Remodelling a minibinder against a HEPN domain protein

The starting design is an 82-residue helical minibinder that lays its second helix across a HEPN domain-containing protein from Rhodobacterales. All structures and changes in binding here come from computation, not measurement.

Target: MFDIPMGSTALHHFVARHSKALQNAALLLGGLPWFRRVQATIERLQYGASIGCVRSSDFQALHELLTLHHVHDAQRPEAAYFARLDPAAPYVEDICLLADELQEAINATEFSIRNSGTGRRGEAKDG

Starting binder: MKEFLKGMSKEEKEEYRKELEENRKELAEIEKEFKKLSKSELSAPQRRKFEFLKNLLEFYIQTGAPKESKEKALEALKKLVQ

The two are predicted to dock like this:
């Protein structure tokens, strides 16, 4: 191996394990625009030079999709896709498991970024 | 939300309103049962699934989805709180 692996954060491992499932869930829940958005997010993570290239907001937005967080906002384009969901389908549990693992990966990655020294002054305990 | 009421007779609109009230009452009862369950009785995936299905049911109520869709969501929620 001549190349050093690009990042080893929890998000890198999560995406390596679940990239196809994430794209399929995105297509189901938000159609082609969300499918493309997830592909771009995965590509940026895989080819980014550092943890600083990880856009936390991209993964938070994906988590919000996977949990139907904005379901009450009828102006969002993904609302059209929620009508087609089958509450009894096996993919419901699959999506929920993806959402849980994604949240854990986000949390662990943010912890790693904070421990790289950028957040230490902001960690002073208010006491 | 109001667009699906177009073309309905007075009787059909009243029946729909009664269905909405019944669905909301059922969801509220299920939420009460869910809140009675301790964290040791529900796993994190089960809690995630409950919130997902609750969000989907609320979407169905808001947009006037077919009765069958709402019934499927309610049944799935009931199974989680058994």
């Amino acid at each position: 191996m001549f190349d050093i692996p690009m990042g080893s954060t929890a998000l890198h491992h999560f995406v390596a394990r679940h990239s196809k499932a994430l794209q399929n869930a995105a297509l189901l829940l938000g159609g082609l625009p969300w499918f493309r958005r997830v592909q771009a997010t995965i590509e940026r993570l895989q080819y980014g030079a550092s943890i600083g290239c990880v856009r936390s907001s991209d993964f938070q937005a994906l988590h919000e999709l996977l949990t139907l967080h904005h379901v009450h906002d009828a102006q969002r384009p993904e609302a059209a896709y929620f009508a087609r969901l089958d509450p009894a389908a096996p993919y419901v549990e699959d999506i929920c498991l993806l959402a849980d693992e994604l949240q854990e990966a986000i949390n662990a990655t943010e912890f790693s970024i904070r421990n790289s020294g950028t957040g230490r002054r902001g960690e002073a305990k208010d006491g | 939300m109001k667009e699906f009421l177009k073309g309905m007779s007075k009787e059909e609109k009243e029946e729909y309103r009664k269905e909405l009230e019944e669905n909301r009452k059922e969801l509220a009862e299920i939420e009460k049962e869910f809140k009675k369950l301790s964290k040791s009785e529900l796993s994190a995936p089960q809690r995630r699934k409950f919130e997902f299905l609750k969000n989907l049911l609320e979407f169905y109520i808001q947009t006037g989805a077919p009765k069958e869709s709402k019934e499927k969501a309610l049944e799935a929620l009931k199974k989680l709180v058994q």

The binder's F52, L53, L56 and F59 cover a greasy strip that includes target L68, V71, F82, L85, P87 and V92. Around it, binder R48, K49 and K72 form salt bridges with target D100, E93 and D86, respectively. Each variant is compared with the parent, the best design so far. Changed residues are always the binder's, and the partners they touch are the target's.

The first variant combines N55A, E58D and F59L. N55 hydrogen-bonds to the T67 backbone, E58 to target H72, and F59 lies against V71, A79, F82 and A83. The prediction would seem to leave affinity where it was. Both hydrogen bonds go and leucine loses A79, so these contacts look dispensable.

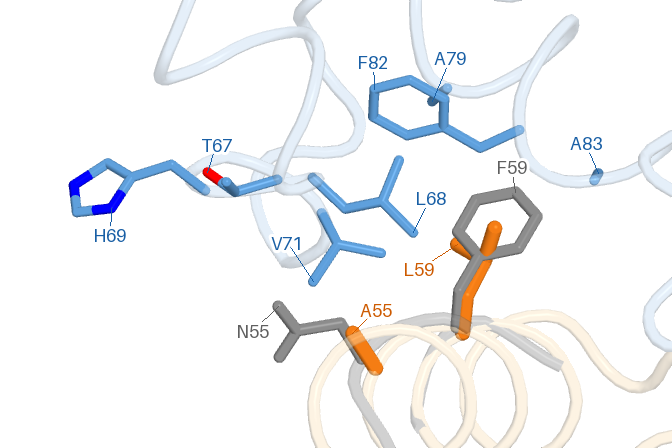
F59L and N55A near target T67, V71 and F82, with old side chains gray, new ones orange and target residues blue. The close-ups each come from a single predicted structure, whose polar contacts are dashed; a bond that most other predictions lack is treated as absent in the text.

Next come A44G, L56H, E58P and S69G. L56 rests on L68, L85 and P87, E58 bonds to H72, and A44 and S69 only graze the target. Together they are a large predicted setback, with no reliable placement of the binder. Proline and glycine may weaken the helices, while histidine brings polarity into the greasy strip.

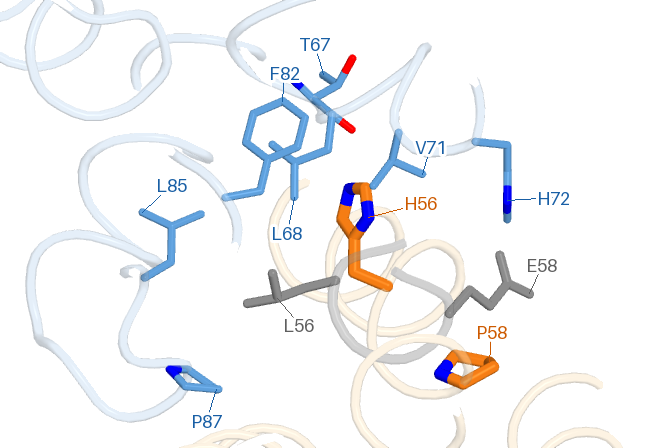
L56H and E58P, overlaid on the parent's pose, near target L68, H72 and L85.

F52H, L53G, F59Q and K72L replace three hydrophobic anchors and the lysine paired with D86. F52 alone touches L66, T67, L68, V92 and C96. This binder probably holds far less tightly, by prediction. It finds no convincing position, plausibly because so much nonpolar surface goes at once.

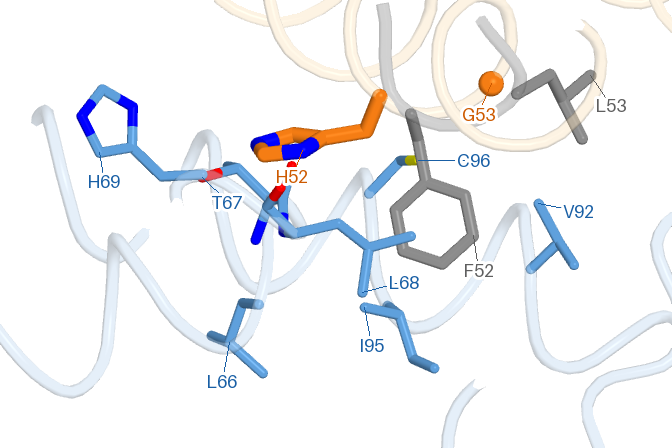
F52H and L53G, overlaid on the parent's pose, near target L68, V92 and C96.

R48K, L56I, E58F and F59W alter the arginine spanning T67, C96 and D100, two residues on the strip and a partner of H72. Checked in silico, this looks like a major downgrade. Lysine keeps only D100 and isoleucine only L85, although tryptophan adds A74. Preserving charge or greasiness is apparently not enough when the shapes change.

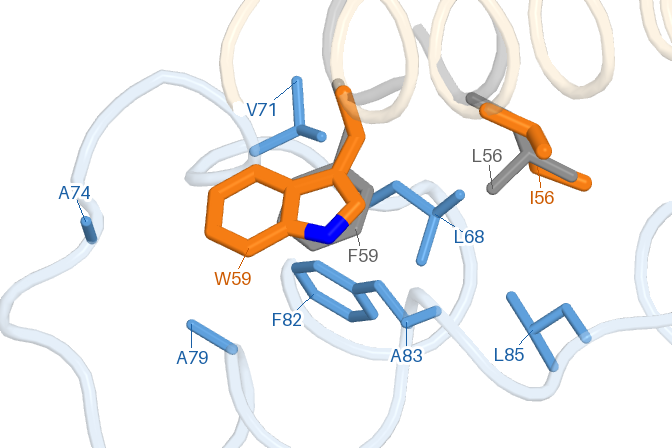
F59W and L56I near target A74, F82 and L85.

P45I, L56A, F59P and Y60H include the proline touching L97 and the tyrosine bonded to the L85 backbone. Predicted association is strongly disfavored relative to the parent. Isoleucine adds C96, but A56 merely brushes L68, P59 keeps only V71 and the backbone bond goes. The strip is probably left underfilled, and the helix strained by proline.

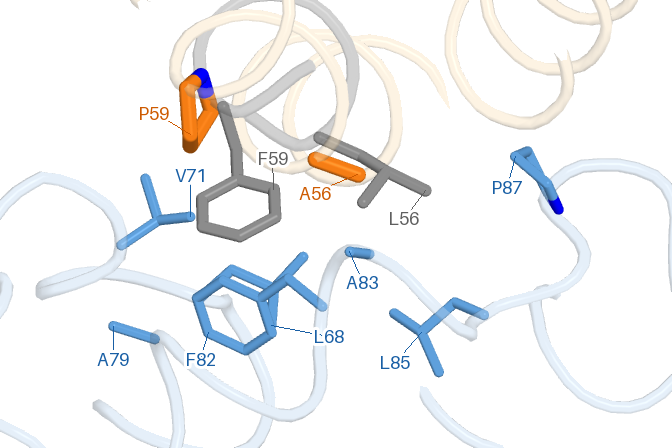
F59P and L56A near target L68, V71 and L85.

E26V, away from the interface, comes with P45H, N55K and Y60I, whose original residues meet L97, T67 and L85, respectively. Modelled affinity seems to stay where it was. H45 gains a hydrogen bond to E93, K55 preserves the T67 bond, and I60 hardly reaches P87. Gains and losses may cancel.

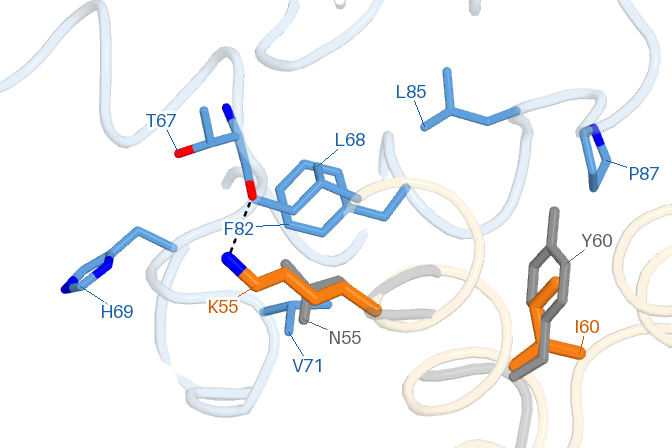
N55K and Y60I near target T67, L85 and P87.

F52I, L56Y and E58N change the two central residues sharing L68, plus the glutamate at H72. They are a severe setback for predicted binding, and no trustworthy complex emerges. Isoleucine may underfill the phenylalanine's site while tyrosine crowds the leucine's.

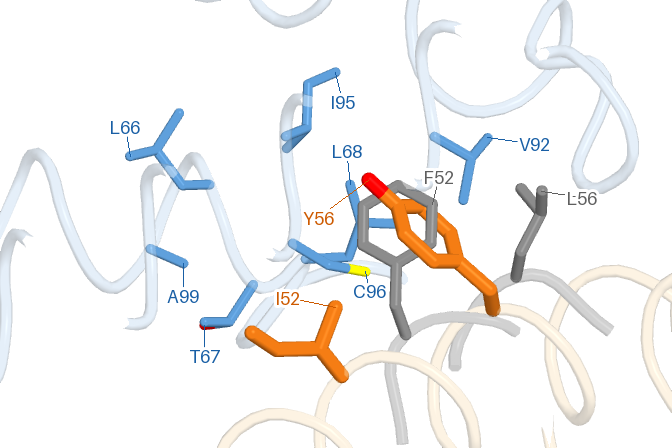
F52I and L56Y near target L68, V92 and C96.

P45N, R48N, L56K and E58K affect contacts with L97, D100, L85 and H72. The model suggests much looser binding and cannot settle on a placement. Asparagine is presumably too short and neutral to replace the D100 salt bridge, and K56 puts charge among hydrophobic groups.

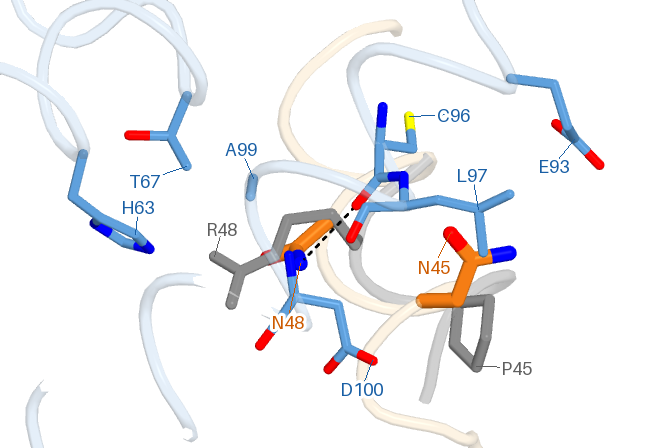
R48N and P45N near target L97 and D100.

P45V, R48S, F52V and L56Y change residues running from L97 and D100 across to L85. In silico this looks like a steep downgrade, again without a dependable arrangement. Serine and valine probably leave gaps where long side chains met the target.

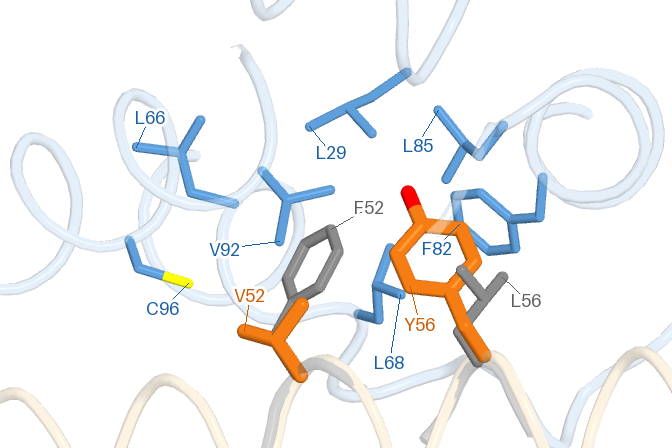
F52V and L56Y, overlaid on the parent's pose, near target L68, L85 and V92.

K49F, L53V and N55M replace the E93 salt bridge, a leucine against P87 and V92, and the T67 bond. Computed association is on par with the parent. F49 lies along V92, E93 and C96, V53 draws back, and M55 meets L68, H69 and V71. New nonpolar contact may offset the lost polar pairs.

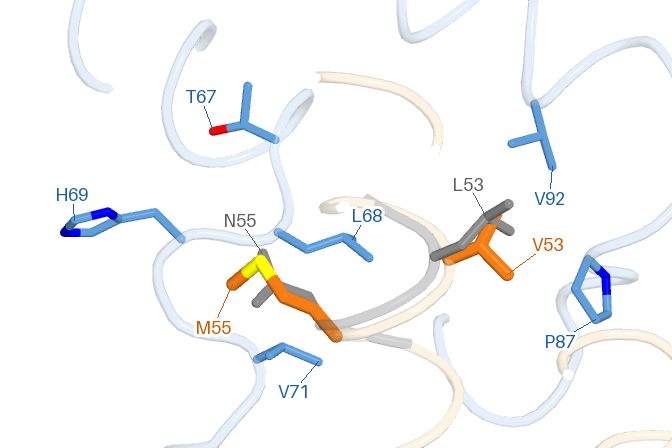
N55M and L53V near target H69, V71 and V92.

M1E and E3A, both outside the interface, accompany N55K at the T67 backbone and A76K, where alanine grazes P87. Predicted affinity comes out higher, and this becomes the parent, carrying all four changes forward. K55 retains asparagine's contacts and K76 reaches A88. That extra reach could help, but no change is isolated, and N55K has already appeared in a neutral variant.

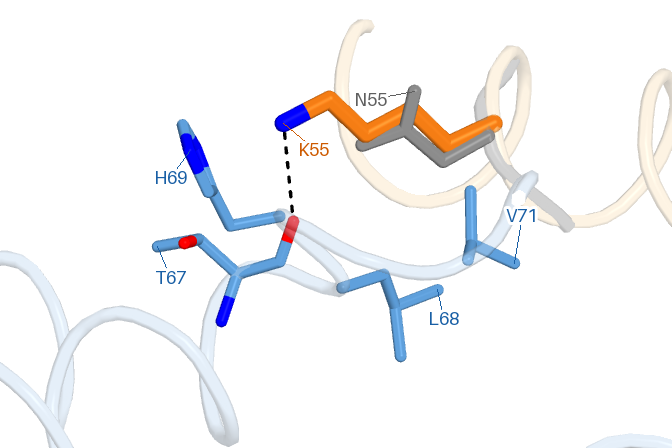
N55K near target T67, L68 and V71.

L53M, L56V, F59L and Y60W rework the contacts around V92, P87, L85 and F82. They are a predicted setback. Tryptophan bonds to the backbones of both A83 and L85, yet M53 loses V92, and binder K72 loses D86 and P87. The bulky ring may gain its contacts at a neighbor's expense.

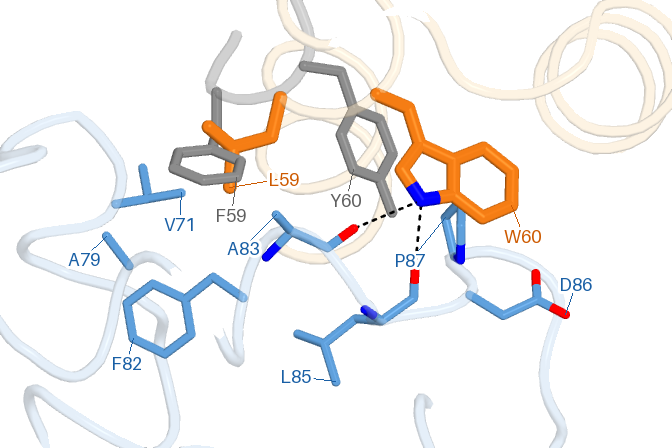
Y60W and F59L near target A83, L85 and D86.

L42M and A44P, with little or no target contact, join A73I beside P87 and K76A beside A88. The binder is expected to hold about as tightly. Both I73 and A76 touch P87. Giving up A88 has no evident net cost, which cautions against crediting K76 for the earlier gain.

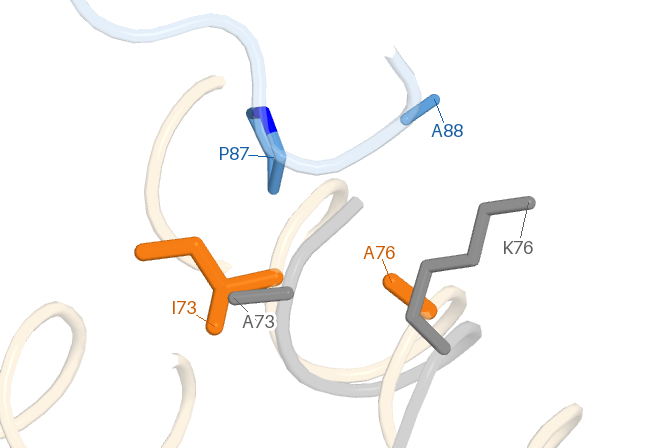
K76A and A73I near target P87 and A88.

L56D, S69R and K72W change three residues around P87, including the partner of D86. Computationally this is a heavy downgrade, with no credible docking. Burying aspartate in the strip is likely costly, and tryptophan cannot supply the salt bridge.

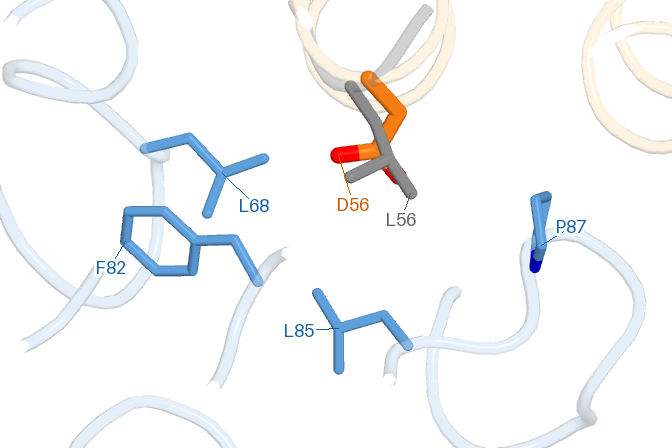
L56D, overlaid on the parent's pose, near target L68, L85 and P87.

K49M, K55S, K72V and K76W remove lysines that meet E93, T67, D86 and A88. Association is predicted to be strongly disfavored, and the binder's position is unresolved. Losing four positive charges probably hurts against this acidic surface.

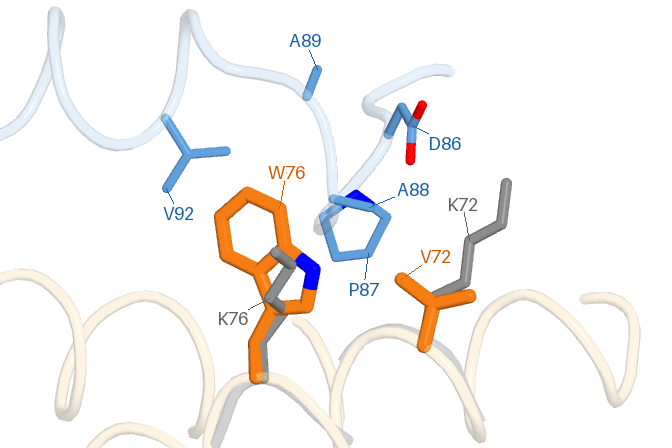
K76W and K72V, overlaid on the parent's pose, near target D86, P87 and A88.

E41D, outside the interface, comes with Y60R and Q62A, whose parent residues bond to the L85 and H72 backbones. Affinity would seem lower in the model. Arginine keeps tyrosine's contacts, but A62 makes none and binder L53 slips off V92. The lost bond could contribute, as could replacing a rigid ring with a flexible chain.

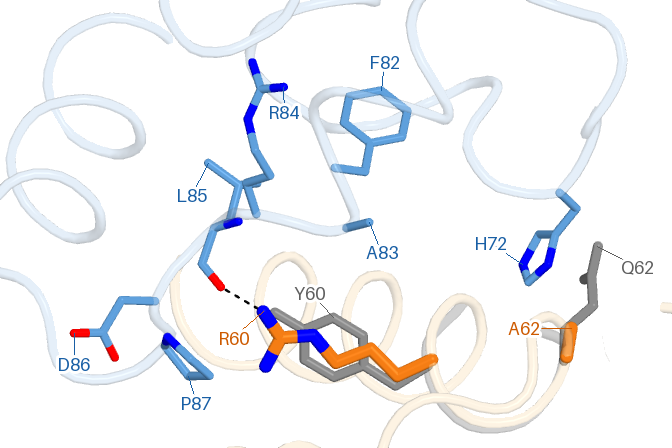
Y60R and Q62A near target H72, L85 and P87.

F52Y, K55D and E58A change the ring against L68, V92, I95 and C96, the lysine at T67, and a glutamate now without steady contact. They are a large computed setback. Tyrosine keeps the ring's contacts and adds T67, whereas D55 only skims V71. A buried hydroxyl or the charge reversal may be responsible, since other variants tolerate losing the T67 bond.

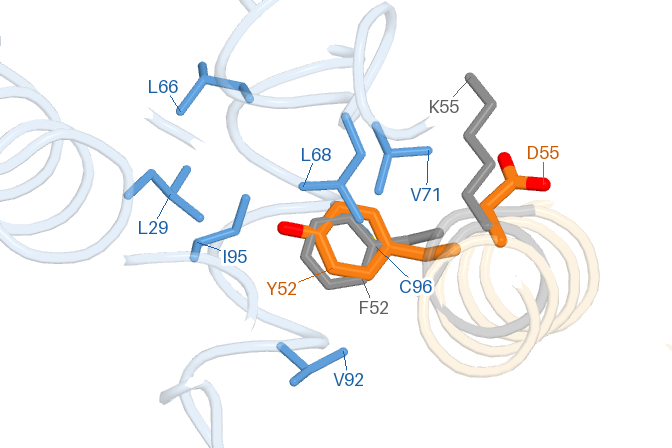
F52Y and K55D near target L68, V71 and I95.

K55I, E58R and F59Q alter the same lysine and glutamate, plus the ring against F82. Predicted binding is about as tight. I55 keeps only L68, while Q59 meets V71, H72 and F82. Binder L56, Y60 and T63 also pick up F82, perhaps compensating for the missing ring.

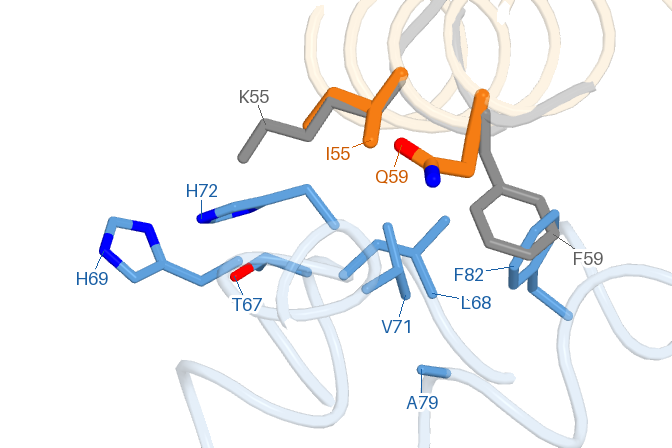
F59Q and K55I near target L68, V71 and F82.

F4P and I61M, neither at a contact position, accompany P45H, where proline now just brushes D100. In silico this looks like an upgrade, and all three are kept. H45 hydrogen-bonds to E93 and lies against C96 and L97. As the only changed residue touching the target it is the likeliest contributor, though it is not isolated and also occurred in a neutral variant.

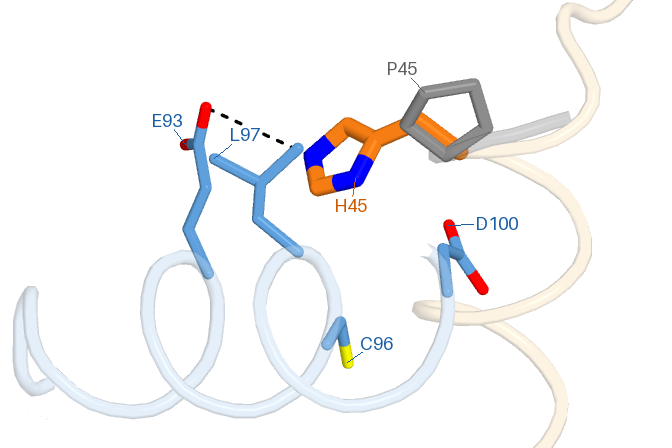
P45H near target E93, C96 and L97.

That variant is the best overall, with a confidently modelled interface and better predicted binding than the start. It carries M1E, E3A, F4P, P45H, N55K, I61M and A76K.

Final binder: EKAPLKGMSKEEKEEYRKELEENRKELAEIEKEFKKLSKSELSAHQRRKFEFLKKLLEFYMQTGAPKESKEKALEKLKKLVQ

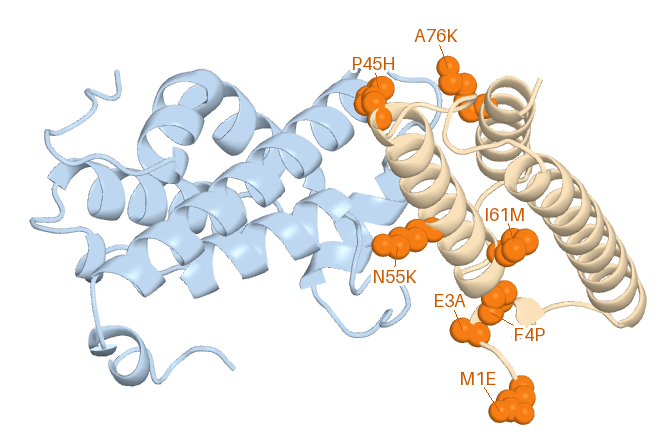
The final complex, with the target pale blue, the binder pale orange and side chains that differ from the start as orange spheres.

The predictions favor a closely fitted hydrophobic center: binder F52 against target L68, V92, I95 and C96, and binder L56 against target L85 and P87. Around it they favor R48 and K72, paired with target D100 and D86. Every variant altering one of these four fares worse, though always alongside other changes.

The edges appear more forgiving. The best model has H45 and K49 at target E93, a long lysine at 55 reaching the T67 backbone, F59 over target F82, and Y60 and Q62 bonding to target backbone, but positions 45, 49, 53, 55, 58, 59 and 60 all accept some substitution in neutral variants. The predictions argue against resizing the central pair or making it polar, putting proline or glycine in the middle of the binding helix, and stripping positive charge from the rim.